A single tryptophan sits in a loop of the target, a DinB superfamily protein from Chitinophaga. The binder is a helical miniprotein of 69 residues. All structures and outcomes here are computed rather than measured, and real binding may differ.

Target sequence: MNKDPLQHLLPGTYPVYIDLTANIPLDIYFKQSIADLAQLETFRPLANKAYAADKWTVNDVILHMADTERIFQYRALVFARNDKIVLPAFDQEEYAGSAKANQRSFDSILQEFLLVKQNTQSLFSTFDDEALLRSSKFSKYVLPVLAIGYTIVGHQQHHLNILEARYKPLL

Starting binder: MTKEQVERLLEFFKKNGFKYSYNTLKRFYDAGDDEALEEFKDYIEAMYRGKKDFDDDFFEELYRYVFEN

Co-folded model of the target and the binder:
Amino acid sequence: MNKDPLQHLLPGTYPVYIDLTANIPLDIYFKQSIADLAQLETFRPLANKAYAADKWTVNDVILHMADTERIFQYRALVFARNDKIVLPAFDQEEYAGSAKANQRSFDSILQEFLLVKQNTQSLFSTFDDEALLRSSKFSKYVLPVLAIGYTIVGHQQHHLNILEARYKPLL
Amino acid sequence: MTKEQVERLLEFFKKNGFKYSYNTLKRFYDAGDDEALEEFKDYIEAMYRGKKDFDDDFFEELYRYVFEN
């Protein structure tokens, strides 16, 4: 299933991330998003470095992507199981502060993120079209499971764009 | 958000090919859903200034185009 069913999205934190994605079928897109982790090897020399004071290090950015994807997987699972619970947002700055990414090696964090992305692909591979089009609430927003899938890919693309624009010039 | 701010944000999304953001904002605006418009404004402001590592020229341009004119 591609992006075309999402033309009537309700607003939230996800519409901009979905706008960063191409109209590629979601199963193919998850495969591409896993392959795109190879781009992170370029940033290994910057693992504990930021481009300015008070900015995240590369390790912080990668672990943030992993944490965020775990949360989106949970939301996708809950909604695909037709659970009507309203799920909370999370505070990414508090999560990054608690995660202590700079006490970990780049390899440890990258391996965790790879495992998280493979789990996303596995989870979404079990969803039929009915499950993908189920909508449920996240805070005030009503989002189909399909939208969460493209938000995962778009959120990764957002951070890859930041790494390219702001961190890569430090190499 | 003011009517002028909504129109500028819609124009910005249209010019940049952000059709999902455009359609979402327009739906709330056409419905007169002022609470949803304020949440959308809060989302944009959070994306602009809420991340210490965040230096995305797109969100900076968006914020200035909509809120500083």

Each step modifies the best design so far, and its substitutions are discarded unless predicted binding improves. Target residues are always marked as such, and all others belong to the binder.

Step 1 is Y20R/E39S/D55K. Y20 lies against target K3, L6, Q7, I18 and D19, E39 touches target K140, and D55 forms a salt bridge with target R166. For this variant, predicted binding is lower. The binder cannot be placed reliably, so its new contacts are unknown. Putting a lysine near an arginine may contribute.

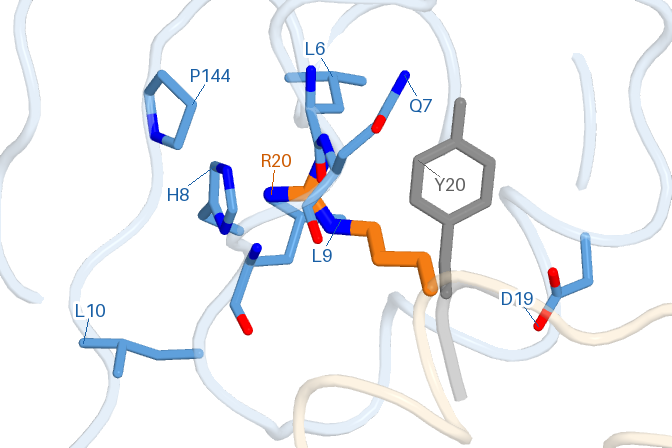
Y20R overlaid on the earlier pose, with the old side chain gray, the new one orange, and target residues including L6, Q7 and D19 blue. Here and below, any dashes link polar atoms that lie close in one sampled model; the text counts only contacts that most of the models share.

Step 2, Y20E/E39R/D56L, changes the same tyrosine and glutamate along with D56, which grazes target H158. When these are introduced, predicted binding declines. Again no dependable placement emerges. One possible cost is trading an aromatic ring for an acid beside target D19.

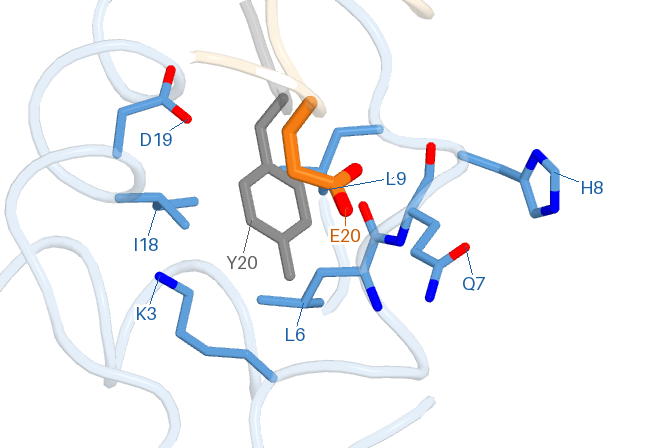
Y20E overlaid on the earlier pose, near target K3, L6, I18 and D19.

Step 3 is R27W. The arginine hydrogen-bonds to the backbone of target L9 and rests on target L10. If we introduce tryptophan, we see looser predicted binding. The binder's position is uncertain, but the rigid ring may be unable to reproduce the arginine's backbone bond.

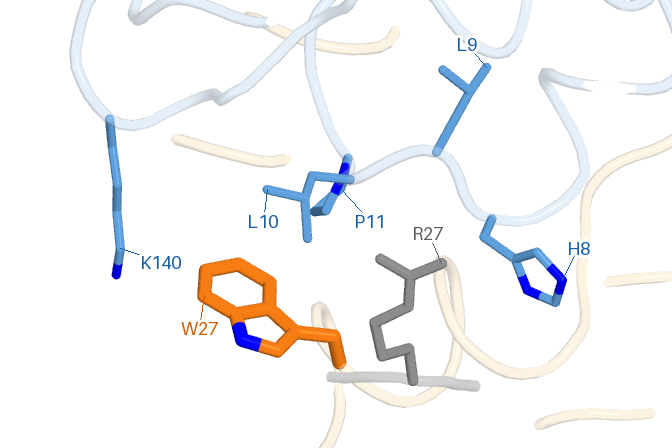
R27W overlaid on the earlier pose, beside target L9, L10 and P11.

Step 4 is M47E/G50F/F54K/F59W. M47 touches target Y17, G50 skims target E93, F54 rests on target I162, and F59 on target V16. Where these are made, predicted affinity climbs, and all are carried forward. E47 and W59 hydrogen-bond to target Y17, and F50 meets target D91 and Q92. K54 pairs backbone to backbone with target W56 and forms a salt bridge with target E93. The broader footprint probably helps, though no substitution can be credited alone.

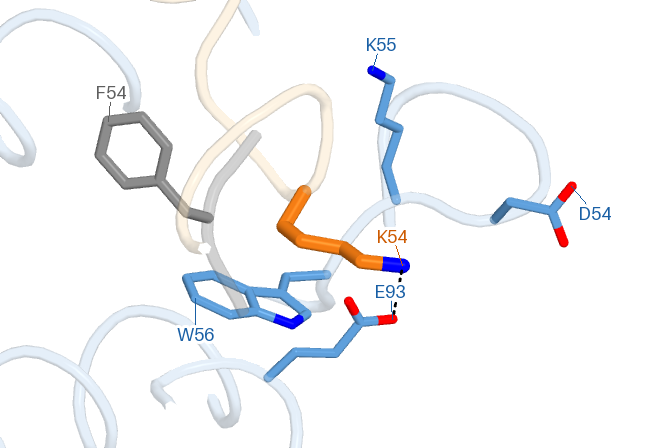
F54K near target K55, W56 and E93, with the old binder overlaid on the new pose.

Step 5 is T24N/E39Y/K51Y. T24 and E39 only brush target L10 and Y141, respectively, while K51 hydrogen-bonds to target Y17 and H155 and touches target Q92. For this set, predicted binding is much higher, and it becomes the best design so far.

Binder Y51 now hydrogen-bonds to target H64, H155 and H159, Y39 lies against target P11 and Y141, and N24 makes only glancing contact. Histidines can donate or accept hydrogen bonds and offer flat surfaces, so a hydroxyl on a ring plausibly suits this cluster. Its share of the gain is not isolated here.

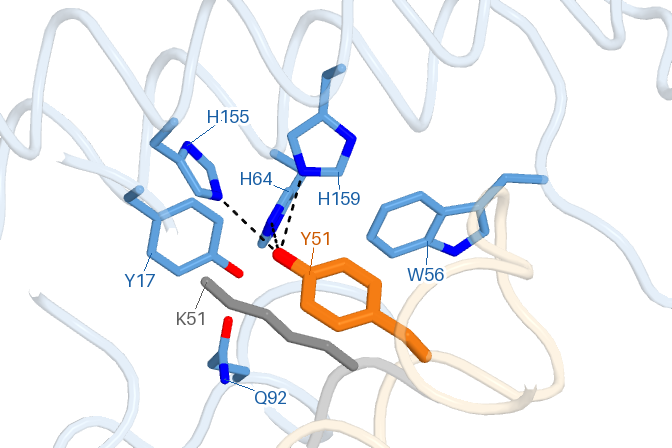
K51Y among target Y17, H64, H155 and H159.

Step 6 is K19R/R27Q/K52N/D57K. K19 grazes target D19, R27 hydrogen-bonds to target H8, the K52 backbone bonds to target K55, and D57 pairs with target R166. When these enter the design, predicted binding declines sharply. R19 gains a backbone bond to target D19 and Q27 touches target L9, but N52 and K57 hardly reach their partners. Losing the salt bridge through charge reversal is a likely contributor.

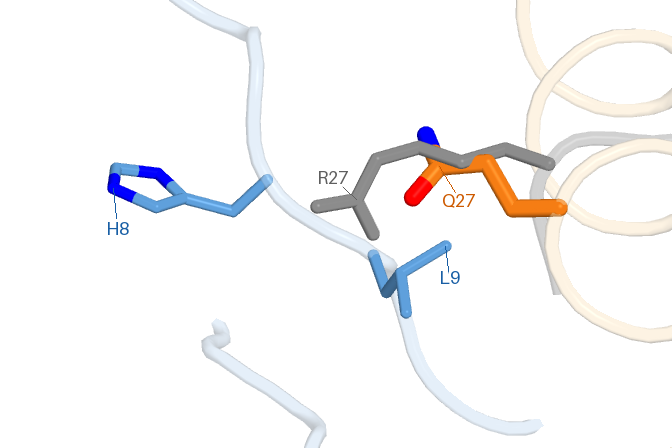
R27Q beside target H8 and L9.

Step 7 is D53Y, which replaces a loop aspartate lying near the like charge of target E93. If we introduce it, we see looser predicted binding. Y53 makes only faint contact with target D54 and K55. Removing a repulsion ought to help, so the contacts do not explain this result.

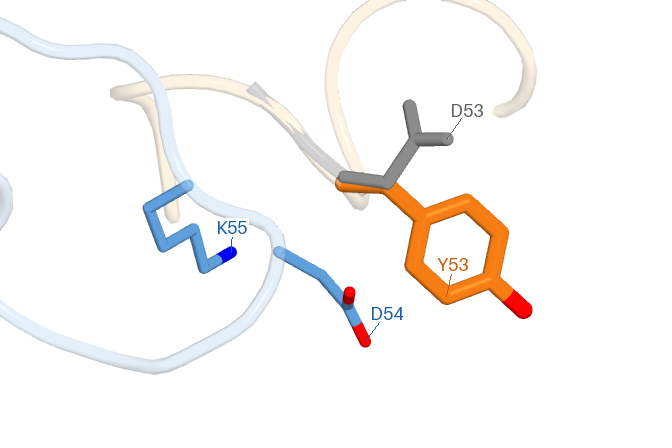
D53Y beside target D54 and K55.

Step 8 is F50L/D55Y/W59A. F50 nestles against target W56, H64, Q92 and E93, D55 sits among target W56, V61, I162 and Y167, and W59 covers target T13, V16 and Y17. Where these are made, predicted affinity falls steeply. Y55 keeps the aspartate's contacts, but L50 loses target W56 and H64, and A59 has no lasting partner. Shrinking the aromatic side chains is the likely cost.

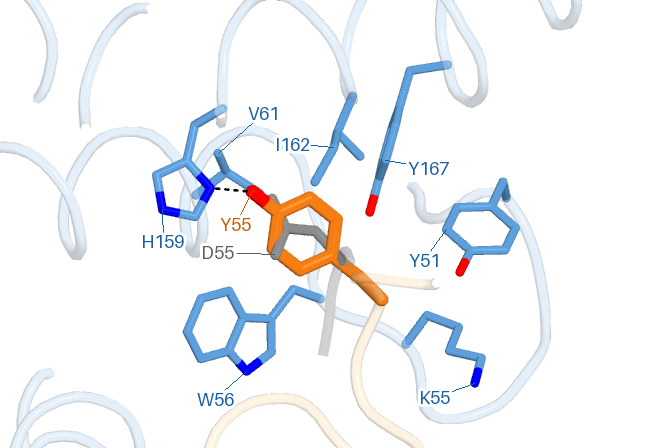
D55Y among target Y51, W56, H159, I162 and Y167.

Step 9 is D33S/A36V/D56N/F58Y. D33 and A36 hydrogen-bond to target Y141, D56 bonds to target H158, and F58 touches target V16 and H158. For this combination, predicted binding is much lower. N56 and Y58 retain most of their contacts, whereas S33 and V36 disengage, which suggests that the damage lies around target Y141.

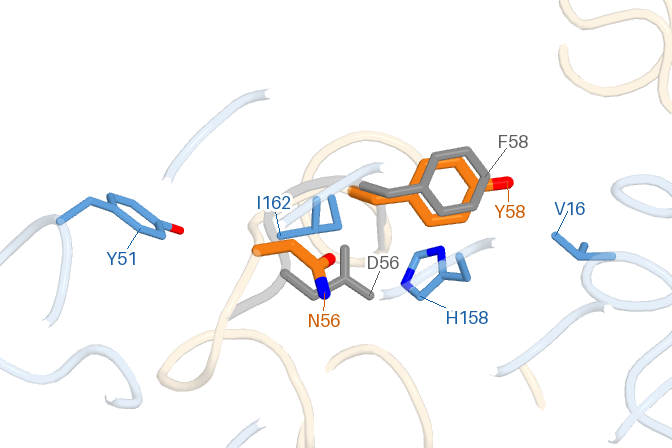
D56N/F58Y near target V16, H158 and I162.

Step 10 is Y20W. The tyrosine, in the second helix, hydrogen-bonds to the backbone of target L6 and lies against target L6, L9 and P15. When tryptophan is introduced, predicted binding declines. W20 touches target L6 and Q7 and keeps its backbone bond to target D19, but loses the bond to target L6. The site seems to prefer tyrosine's hydroxyl and shape to a larger ring.

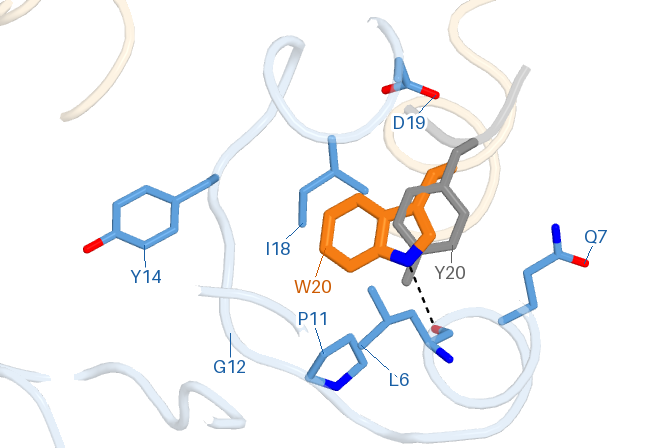
Y20W near target L6, Q7, I18 and D19.

Step 11 is Y43G, in the third helix, where the ring rests on target G12 and T13. If we introduce glycine, we see tighter predicted binding, and the substitution is kept. G43 scarcely reaches target T13, but F18 gains contact with target V16, and F28 with target L10. Glycine usually destabilizes a helix, yet removing bulk here may let the neighboring surfaces settle closer.

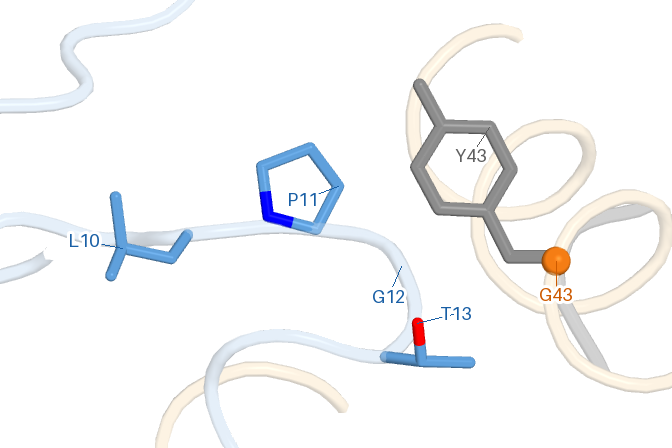
Y43G opposite target P11, G12 and T13.

Step 12 is Y20N/K54I/D55V. Y20 now bonds to the backbone of target L6 and H8, K54 pairs with target E93, and D55 hydrogen-bonds to target Y51 and H159. Where these are made, predicted affinity slips. N20 holds only target D19, I54 keeps target W56 without the salt bridge, and V55 touches target W56 and I162 with no hydrogen bonds. Any of these losses could matter.

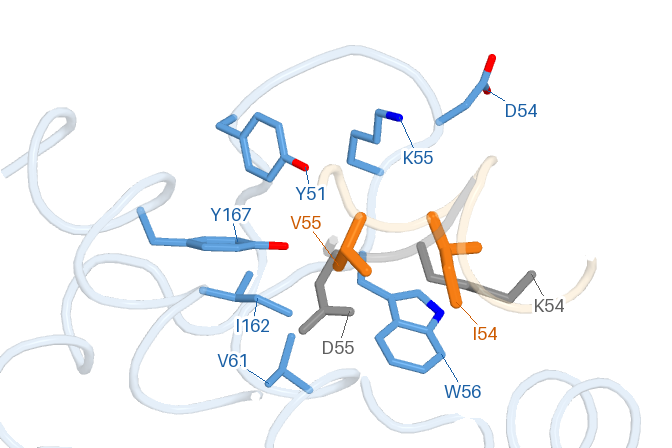
K54I/D55V near target Y51, W56, V61 and I162.

Step 13 is Y20M/K54M/D56S/D57H. Y20 and K54 start with the same partners, while D56 bonds to target H158 and D57 pairs with target R166. For this variant, predicted binding is much lower. Both methionines still lie against the target, S56 shifts to target I162, and H57 hydrogen-bonds to target R166. These contacts probably fail to make up for the lost salt bridges and tyrosine hydrogen bonds.

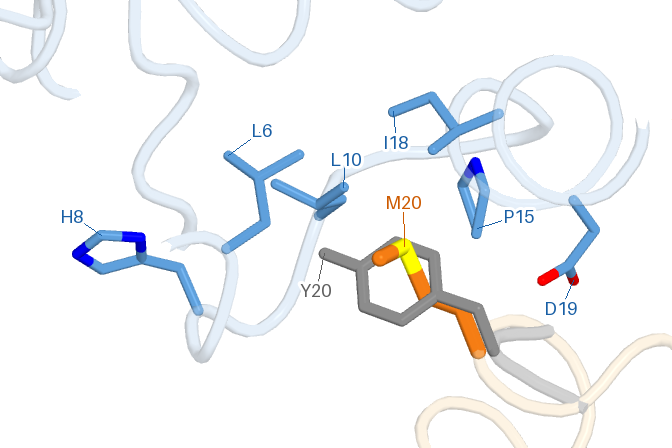
Y20M among target L6, P15, I18 and D19.

Step 14 is F18Y/F40W/K54F. F18 touches target V16, D19 and L20, F40 covers target P11 and G12, and K54 engages target W56 and E93. When these are introduced, predicted binding declines. Y18 keeps the same neighbors, W40 adds target P15 and V16, and F54 holds target W56 alone. The lost salt bridge may outweigh the added packing.

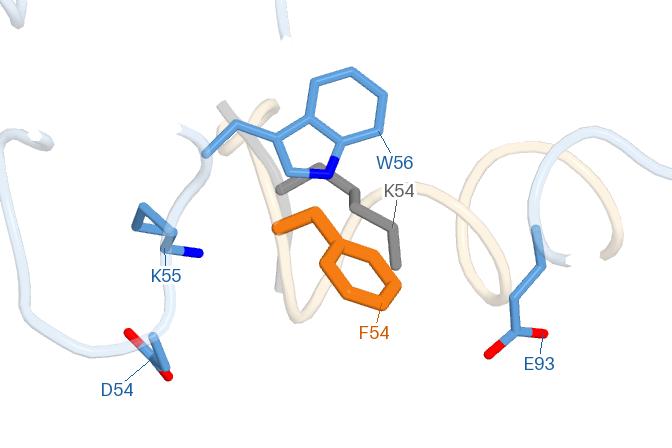
K54F beside target W56 and E93.

Step 15 is F18M/N24S/F40Y/Y51L. F18 and F40 sit as before, N24 touches target L9 and bonds to the backbone of target L10, and binder Y51 bonds to the target's histidine cluster. If we introduce this set, we see far looser predicted binding. M18, S24 and Y40 preserve some or all of their contacts, but L51 only grazes target W56. Leaving the histidines without a partner is probably the main cost.

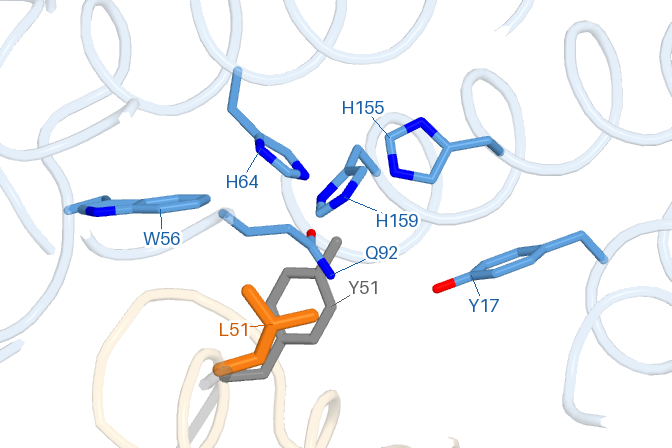
Y51L near target W56, H64, H155 and H159.

Step 16 is Y20I/F28S/D53I/D56T. Y20 bonds to the backbone of target L6 and H8, F28 spans target L9, L10, P11 and Y141, D53 lies near target E93, and D56 bonds to target H158. Where these are made, predicted affinity drops a long way. I20 retains target P15 and D19, while the other new residues make only marginal contact. The loss is plausibly spread over several patches.

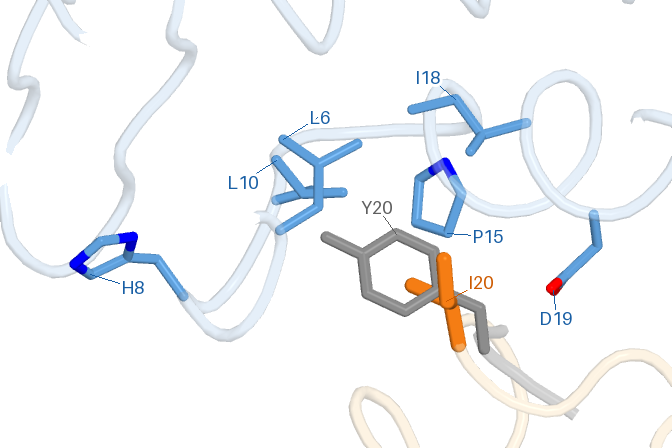
Y20I near target L6, H8, P15 and D19.

Step 17 is F50T, replacing the ring that sits against target W56, H64, Q92 and E93. For this single substitution, predicted binding is much lower. T50 reaches only target Q92. A short, branched side chain apparently cannot span the gap to the target's tryptophan and histidine, in line with the contacts leucine loses in step 8.

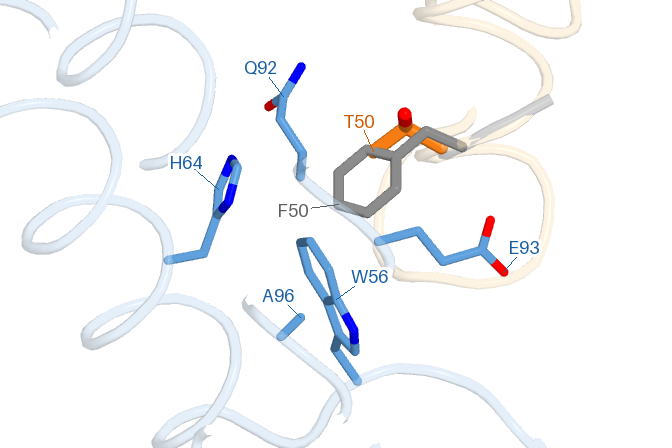
F50T among target W56, H64, Q92 and E93.

Step 18 is Y51M, at the binder tyrosine that bonds to target H64, H155 and H159. When methionine is introduced, predicted binding declines. M51 just brushes target H159. With neither a hydroxyl nor a flat ring, it seems as poorly matched to the histidines as leucine does.

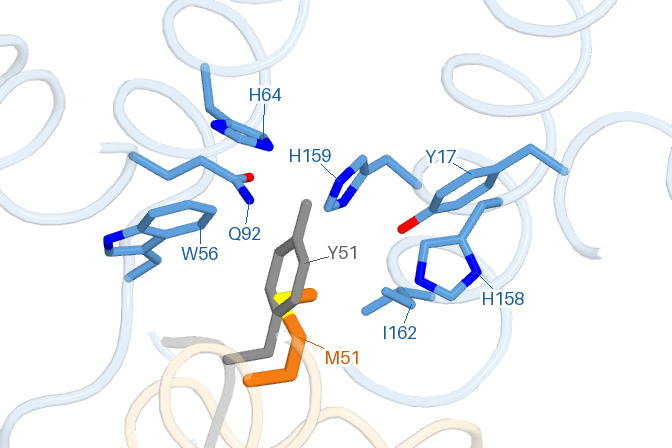
Y51M facing target H64, H155 and H159.

Step 19 is N24L/F40L/F50E/D56Y. N24 bonds to the backbone of target L10, F40 covers target P11 and G12, F50 adjoins target W56 and H64, and D56 bonds to target H158. If we introduce these, we see much looser predicted binding. L24 loses its hydrogen bond, L40 hardly meets the target, and Y56 turns to target Y51 and R166. E50 bonds to the backbone of target E93 but approaches the like charge of target D91. Lost ring packing and repulsion may both contribute.

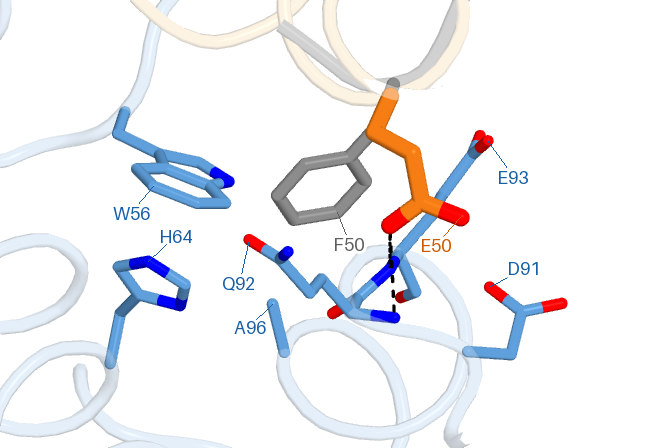
F50E near target W56, H64, D91 and E93.

The best design overall comes from step 11 and is predicted to bind far better than the start. It carries T24N/E39Y/Y43G/M47E/G50F/K51Y/F54K/F59W, accumulated over steps 4, 5 and 11.

Final binder: MTKEQVERLLEFFKKNGFKYSYNNLKRFYDAGDDEALEYFKDGIEAEYRFYKDKDDDFWEELYRYVFEN

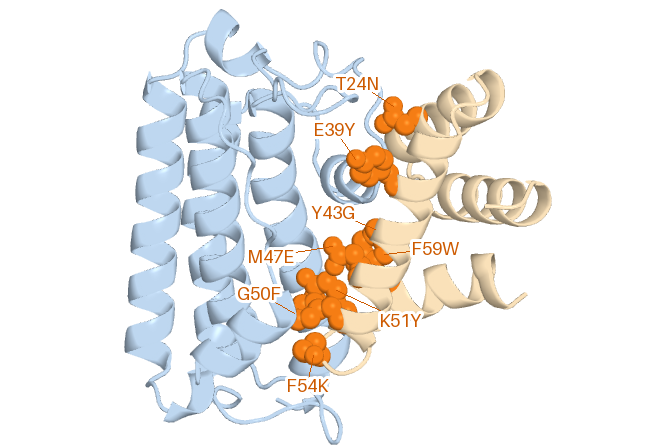
The whole final complex, with the target pale blue, the binder pale orange, and side chains that differ from the start as orange spheres.

The predictions favor a binder anchored by aromatic side chains matched to their surroundings. Single substitutions give the clearest support for phenylalanine at position 50 against target W56 and H64, tyrosine at 51 bonding into the target's histidine cluster, and tyrosine at 20 reaching the backbone of target L6 and H8. At position 43, opposite target G12 and T13, they favor glycine over tyrosine.

Evidence from combined substitutions is less direct. It supports tryptophan at 59 over target V16 and Y17, aromatic rings at 28, 39 and 40 around target P11, and D33 with a small A36 beside target Y141. In the binder's loop, it favors lysine at 54 for target E93 and aspartates at 55, 56 and 57 for target H159, H158 and R166, respectively.

The changes to avoid, on these predictions, are shrinking the aromatic anchors, putting tryptophan at 20 or 27, and removing or reversing the loop's charges. That includes D53, even though its contacts give no clear reason to keep it.